Scientist: The target is a DUF2969 domain-containing protein from Ligilactobacillus, or possibly one domain of it: MSKREKNIEILEVEKIVDNNTITELTTKDQEVIGRILQDGKRYIAELKNGETFRVSSQAEAMEILLREYHLHR

The starting design is a nanobody: QLQLQESGPGLVKPSETLSLTCTVSGASVDSLGKYWSWIRQPPGKGLEWIGHINYFGYSKYNPSLENRVTISVDTSKNQFSLKLSSVTAADTAVYYCARSSSEGRDPLDFDYRGQGTLVTVSS

The predicted pose of the binder on its target:
């Protein structure tokens, strides 16, 4: 495993899309990790390939996005 | 209200490239969990899925067409486009742009579709 993969800096940017607040996660190099939408009391995590996961917390959505990003690098 | 409008030449010569643009209004092409799709209906036949793209530029194509198809998205213009190269008379069809959910399994299961535009491949 490359040493270069250990220190990925994650940026969170909120955006308004179709009157919804969406959190977009990117690396420092502007590589998209995915997005999170709050849907009432639930959260939707969207991977770069369009796949979505419905979860109950933002922390859970973040975990899914980061795990999937590392698995598919 | 979300609307999709196809635009492009209605007549294309054999061996040339068919090029269409879909203009999206009433929603953003960067909507979460959506695919932006092209489909077509040849005369007297059923609908055929050509492919789709998401906001990030991740695309997927019908295997029977993938060697000739490029779909792209332009978020600054809220548009997505189709290019189909090396056309023949078999590519004559009504072409539709459409939106579908990324959670669906059926590529022809869309929630919004344009009115369609006839493209004729003829000398």
């Amino acid at each position: 495993m490359s040493k270069r993969e250990k220190n990925i800096e994650i940026l969170e940017v909120e955006k308004i899309v179709d009157n919804n607040t969406i959190t977009e996660l990117t690396t420092k190099d502007q590589e998209v990790i995915g997005r999170i939408l709050q849907d009432g009391k639930r959260y939707i995590a969207e991977l770069k390939n369009g796949e979505t996961f419905r979860v109950s917390s933002q922390a859970e959505a973040m975990e899914i996005l980061l795990r999937e990003y590392h698995l598919h690098r | 209200q979300l609307q999709l409008q196809e635009s492009g030449p209605g007549l294309v010569k054999p061996s040339e490239t068919l090029s269409l643009t879909c203009t999206v209004s009433g929603a953003s092409v960067d909507s979460l969990g959506k695919y932006w799709s092209w489909i077509r209906q040849p005369p007297g036949k059923g609908l055929e899925w050509i492919g789709h793209i998401n906001y990030f530029g991740y695309s997927k194509y019908n295997p029977s067409l993938e060697n000739r198809v490029t779909i792209s998205v332009d978020t600054s213009k809220n548009q997505f486009s189709l290019k189909l190269s090396s056309v023949t008379a078999a590519d004559t069809a009504v072409y539709y742009c459409a939106r579908s959910s990324s959670e669906g399994r059926d590529p022809l299961d869309f929630d919004y579709r344009g009115q369609g535009t006839l493209v004729t491949v003829s000398s």

How does it sit, numbering each chain sequentially?

Colleague: It lies across the target's strands and adjoining loops. In CDR1, Leu32 rests against target Ile22, Arg35, Ile44 and Glu46, while its neighbours hydrogen-bond to target Asp18, Arg35 and Glu46. CDR2 meets the target's Lys48–Asn49 loop, and CDR3 reaches target Gly50, Thr52 and Arg54. All structures and binding changes here come from a model's predictions, not from measurements.

Scientist: With that as the reference, what does the first step, Y55S/S101P, do?

Colleague: Binder Tyr55 in CDR2 leans on target Arg35, while Ser101 in CDR3 has no consistent partner. The pair underperforms in silico. The variant cannot be placed reliably, so lost packing and a proline-constrained loop are both only possible explanations.

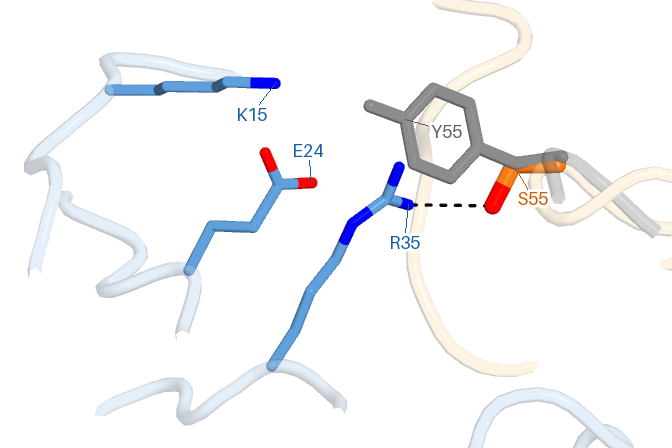
Y55S beside target Lys15, Glu24 and Arg35, with the old side chain gray, the new one orange and target residues blue. These views use one predicted model apiece and draw its polar contacts as dashes; the discussion ignores those that don't recur across predictions.

Scientist: What about Y58M?

Colleague: Tyr58 in CDR2 lies against target Asn49. In silico, methionine underperforms the reference, and its binding arrangement is uncertain. A flat ring may suit the asparagine's amide better than a flexible chain does.

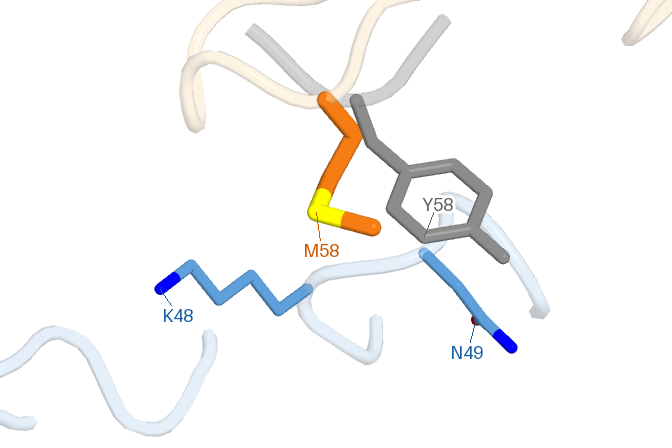
Y58M with target Lys48 and Asn49.

Scientist: And two tryptophans, D30W/E103W?

Colleague: Asp30 in CDR1 touches target Val17 and hydrogen-bonds through its backbone to target Arg35. Glu103 in CDR3 hydrogen-bonds to target Thr52 and forms a salt bridge with target Arg54. This step underperforms in silico, leaving no dependable pose. Tryptophan cannot keep that charge pairing, though added bulk at either site could also be responsible.

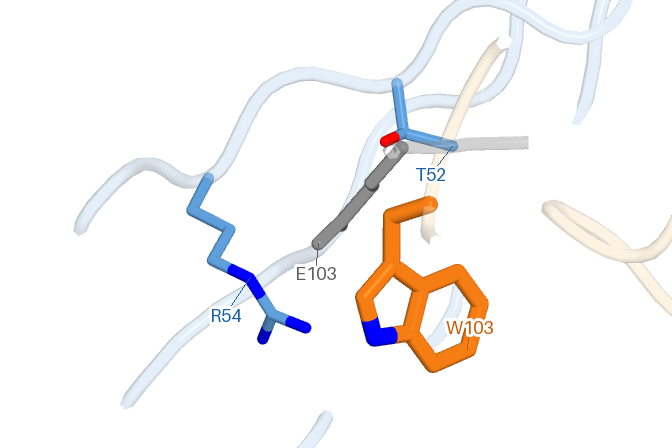
E103W, overlaid on the reference pose, with target Thr52 and Arg54.

Scientist: How does D30N fare on its own?

Colleague: It swaps the acid beside target Val17 for an amide of similar size. The replacement underperforms in silico. With no trustworthy placement, there are no contacts to explain why.

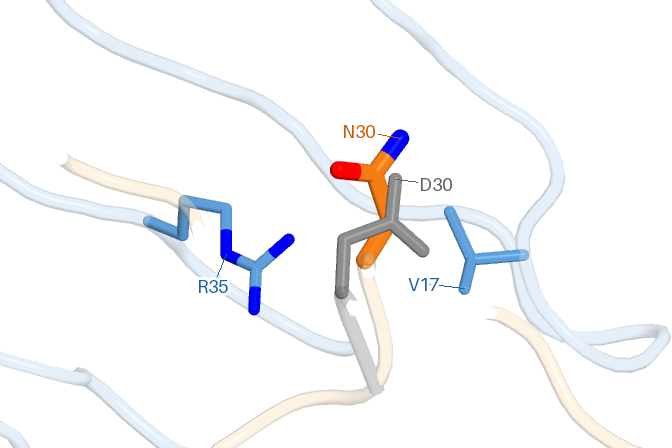
D30N near target Val17 and Arg35.

Scientist: What happens with N54Y?

Colleague: Asn54 in CDR2 hydrogen-bonds to the backbone of target Lys48. Tyrosine underperforms by a wide margin in silico, and the model settles on no clear complex. A large ring probably cannot reproduce the small amide's close approach to the target backbone.

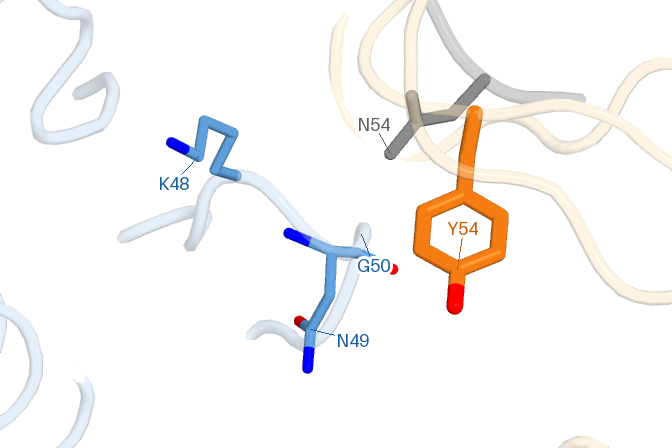
N54Y, overlaid on the reference pose, with target Lys48, Asn49 and Gly50.

Scientist: And A27G/Y55S?

Colleague: Ala27 in CDR1 only grazes target Asp18, and binder Tyr55 rests on target Arg35. The combination underperforms in silico, with its position on the target unresolved. Glycine may loosen CDR1, but neither replacement appears alone, so the cause stays open. The starting design remains the reference.

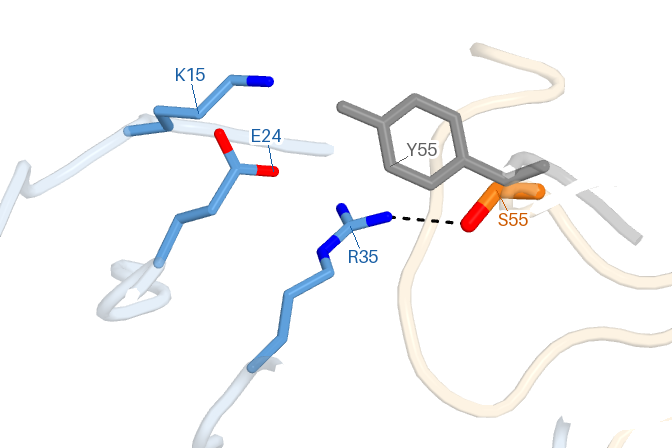
Y55S among target Lys15, Glu24 and Arg35.

Scientist: What does D30Q do?

Colleague: It puts a longer, neutral amide where binder Asp30 meets target Val17 and Arg35. It outperforms the start in silico and becomes the reference. Gln30 keeps the same packing and backbone hydrogen bond, so the contacts don't explain the gain. Removing the charge cannot be enough, because asparagine does that too; the extra reach may matter.

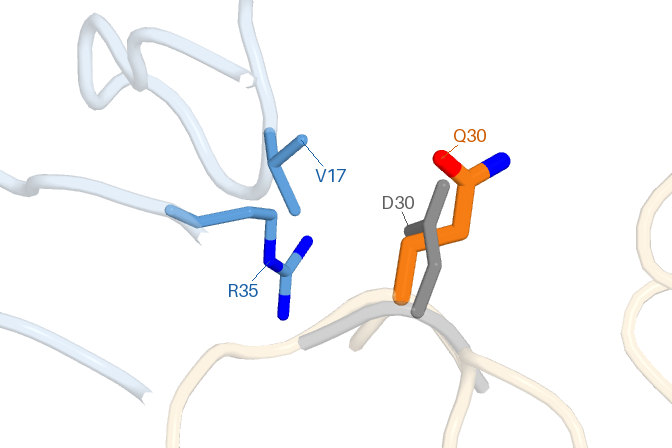
D30Q with target Val17 and Arg35.

Scientist: Carrying Gln30 forward, how about L32F/K34R/S102T?

Colleague: Binder Leu32 sits among target Ile22, Arg35, Ile44 and Glu46, and Lys34, also in CDR1, brushes that glutamate. Ser102 in CDR3 lies against target Gly50 and hydrogen-bonds to its backbone. Together they outperform the reference in silico, and all three replacements are kept.

Phe32 retains leucine's partners and adds target Ile36 and Leu37, while Arg34 and Thr102 behave like their predecessors. Binder Phe56 also picks up target Leu47. Fuller coverage of the hydrophobic strand surface is a plausible reason, though this step does not isolate Phe32.

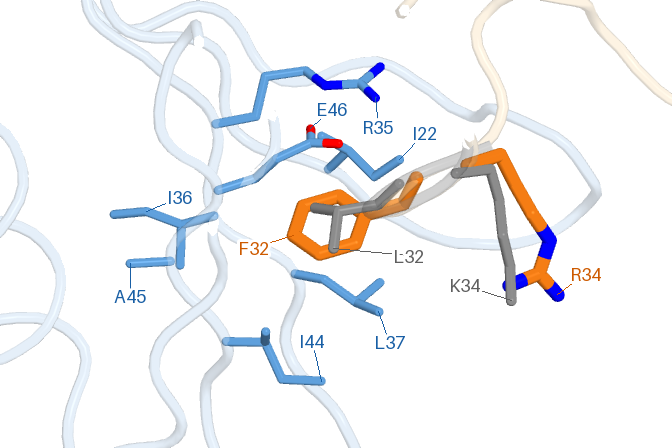
L32F and K34R with target Ile22, Arg35, Ile36, Leu37, Ile44 and Glu46.

Scientist: What about N54Q?

Colleague: That lengthens the binder amide bonded to the backbone of target Lys48. The variant underperforms in silico. Gln54 packs against that lysine and hydrogen-bonds to target Glu46 and the backbones of Leu47 and Gly50. Meanwhile, binder Thr102 loses its hold on target Gly50, and binder Glu103 loses its salt bridge. The longer side chain seems to gain local contacts at the expense of CDR3.

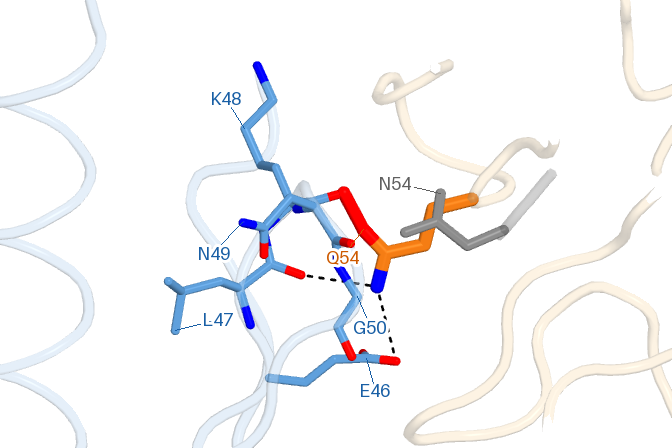
N54Q beside the target stretch from Glu46 to Gly50.

Scientist: And T102N?

Colleague: Binder Thr102 touches target Gly50 and bonds to its backbone. Asparagine roughly matches the reference in silico and is not adopted. Asn102 makes no lasting target contact, which suggests that the Gly50 interaction is dispensable here.

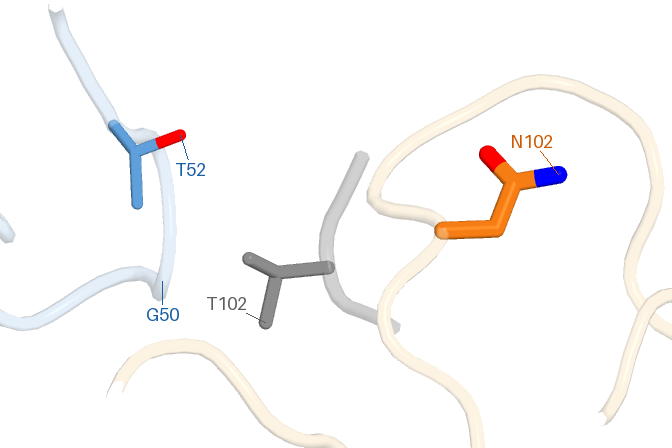
T102N with target Gly50 and Thr52.

Scientist: What does adding a hydroxyl with F56Y do?

Colleague: Phe56 in CDR2 is nestled among target Val32, Gly34, Arg35, Glu46, Leu47 and Lys48. The result is about level in silico, so phenylalanine stays. Tyr56 gains hydrogen bonds to target Arg35 and Glu46 but stops packing against Gly34 and Arg35. The new bonds may merely repay the lost packing and the cost of stripping water from the hydroxyl.

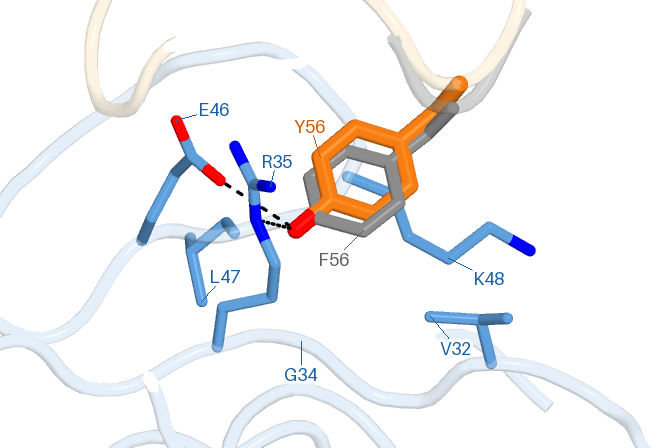
F56Y among target Val32, Gly34, Arg35, Glu46, Leu47 and Lys48.

Scientist: How does A27S/S31Y/T102Y compare?

Colleague: Binder Ala27 skims target Asp18. Ser31 in CDR1 hydrogen-bonds to that aspartate and, through its backbone, to target Arg35, while binder Thr102 holds target Gly50. In silico, this step underperforms heavily.

Ser27 now bonds to target Asp18, but Tyr31 only leans on it, losing the bonds its serine made. Tyr102 hydrogen-bonds to target Glu46 and lies across Glu46, Gly50 and Thr52. Disrupted CDR1 bonding may outweigh these additions, although the effects cannot be separated.

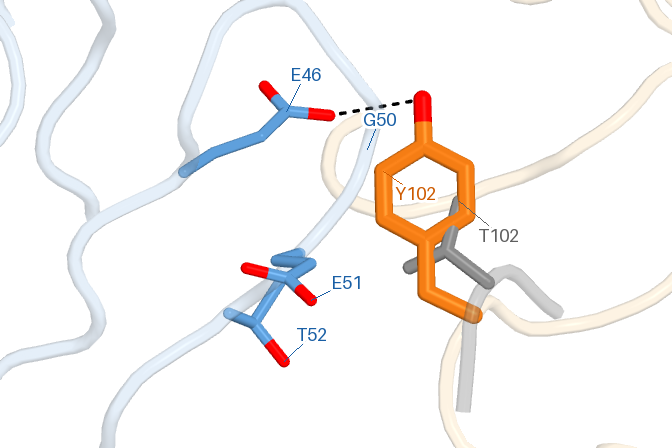
T102Y with target Glu46, Gly50, Glu51 and Thr52.

Scientist: What about Y35L/N54G?

Colleague: Tyr35 in CDR1 bonds to the backbone of target Asn49 and covers Gly50, while binder Asn54 bonds to the backbone of target Lys48. The pair greatly underperforms in silico and yields no credible pose. Both replacements remove side chains that grip the same target loop, which may leave it unsupported.

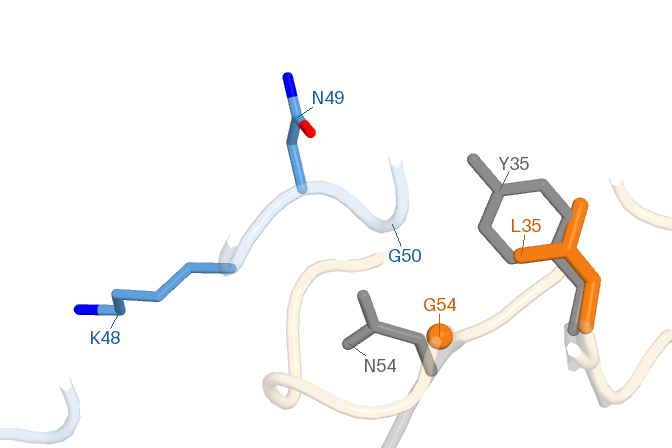
Y35L/N54G, overlaid on the reference pose, with target Lys48, Asn49 and Gly50.

Scientist: And F56G?

Colleague: This removes the binder ring lying between target Val32, Gly34 and Arg35 and the Glu46–Lys48 stretch. Glycine underperforms sharply in silico, with no reliable docking. Since tyrosine is tolerated, the ring's broad packing is probably what matters, though glycine may also make CDR2 floppier.

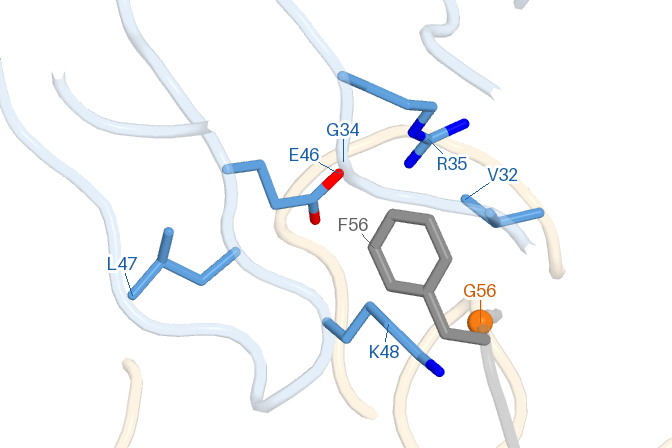
F56G, overlaid on the reference pose, with target Val32, Gly34, Arg35, Glu46, Leu47 and Lys48.

Scientist: What happens with T102S?

Colleague: It restores the starting residue where binder Thr102 meets target Gly50. Serine outperforms threonine in silico and enters the reference. It has the same packing and the same bond to the glycine's backbone, so the contacts offer no explanation. The result does suggest that the earlier triple replacement owes its gain to L32F, K34R or both.

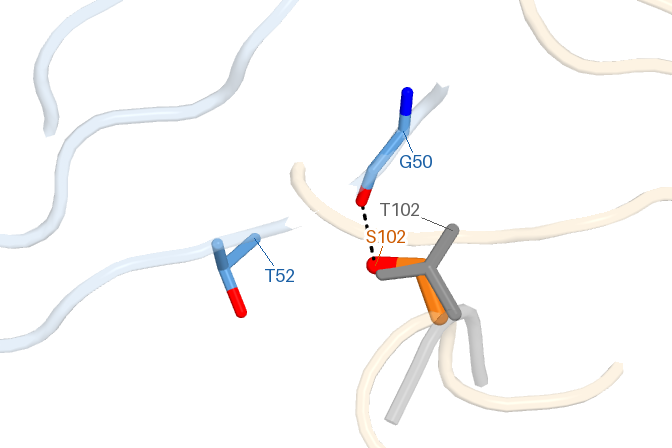
T102S beside target Gly50 and Thr52.

Scientist: From there, how does R34Y/Y55A/E103T do?

Colleague: Binder Arg34 lightly touches target Glu46. In this reference, binder Tyr55 rests on target Arg35 and hydrogen-bonds to target Glu24, and binder Glu103 pairs with target Arg54. The variant underperforms in silico by a large margin. Tyr34, Ala55 and Thr103 make only glancing contact with target Glu46, Arg35 and Thr52, respectively. Losing the salt bridge is one plausible cause among these simultaneous changes.

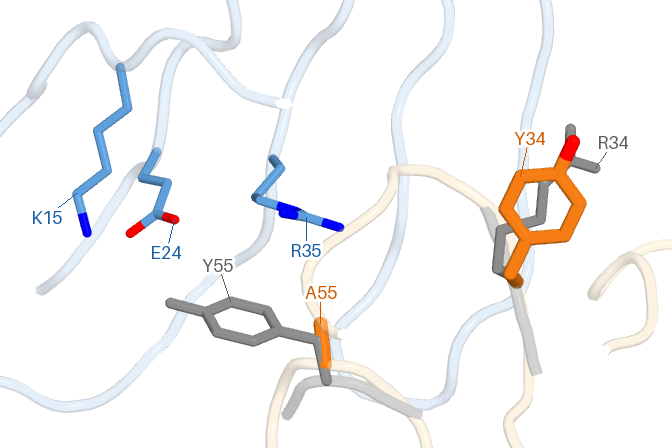
Y55A and R34Y with target Lys15, Glu24 and Arg35.

Scientist: And Y35F/Y55A?

Colleague: Binder Tyr35 bonds to the backbone of target Asn49 and covers Gly50, while binder Tyr55 engages target Glu24 and Arg35. This pair outperforms the reference in silico and is kept. Phe35 still covers target Gly50 without the hydrogen bond, and Ala55 scarcely reaches target Arg35.

Those losses don't explain a gain, and neither replacement can take sole credit. Still, Ala55 is tolerated here, which points toward R34Y or E103T as the trouble in the previous step.

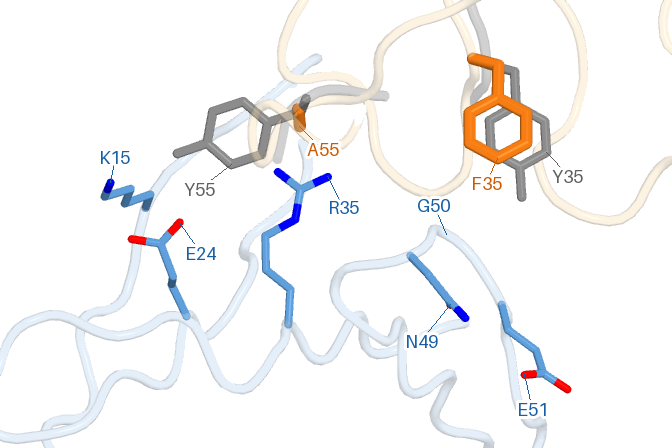
Y35F/Y55A with target Glu24, Arg35, Asn49 and Gly50.

Scientist: Which design ranks highest overall?

Colleague: The one carrying D30Q/L32F/K34R/Y35F/Y55A, which far outperforms the start in silico and has a confidently predicted interface. Its sequence is: QLQLQESGPGLVKPSETLSLTCTVSGASVQSFGRFWSWIRQPPGKGLEWIGHINAFGYSKYNPSLENRVTISVDTSKNQFSLKLSSVTAADTAVYYCARSSSEGRDPLDFDYRGQGTLVTVSS

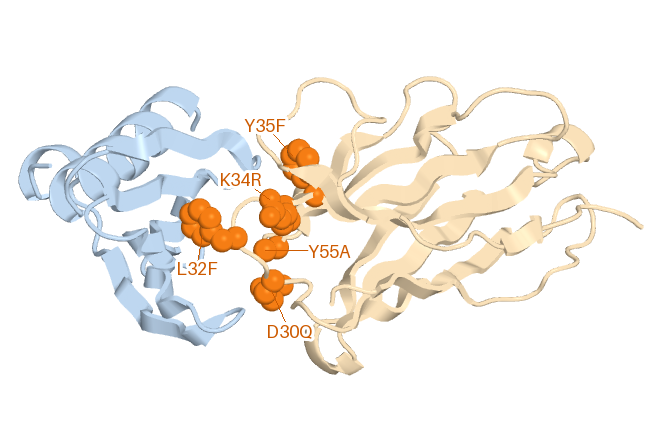
The whole final complex, with the target pale blue, the binder pale orange and side chains that differ from the start as orange spheres.

Scientist: So what does this target want from a binder?

Colleague: The predictions favor aromatic packing at binder positions 32 and 56. Phe32 spreads over the target's hydrophobic strand residues, and either phenylalanine or tyrosine serves at 56. Around them, they favor compact hydrogen-bonding residues: Ser31 facing target Asp18, and Asn54 facing the backbone of target Lys48. Glutamine is preferred at binder position 30 and serine at 102. The best design also keeps a ring at 35 over target Gly50 and Glu103 opposite target Arg54, though neither is tested alone, and it does without tyrosine at 35 and 55.

The predictions argue against enlarging binder Asn54, stripping the ring from 56, or putting methionine at 58 or asparagine at 30. Combined replacements also cast doubt on bulky aromatics at 30, 31, 102 and 103. Extra hydrogen bonds alone do not assure better predicted binding, especially when existing contacts give way to them.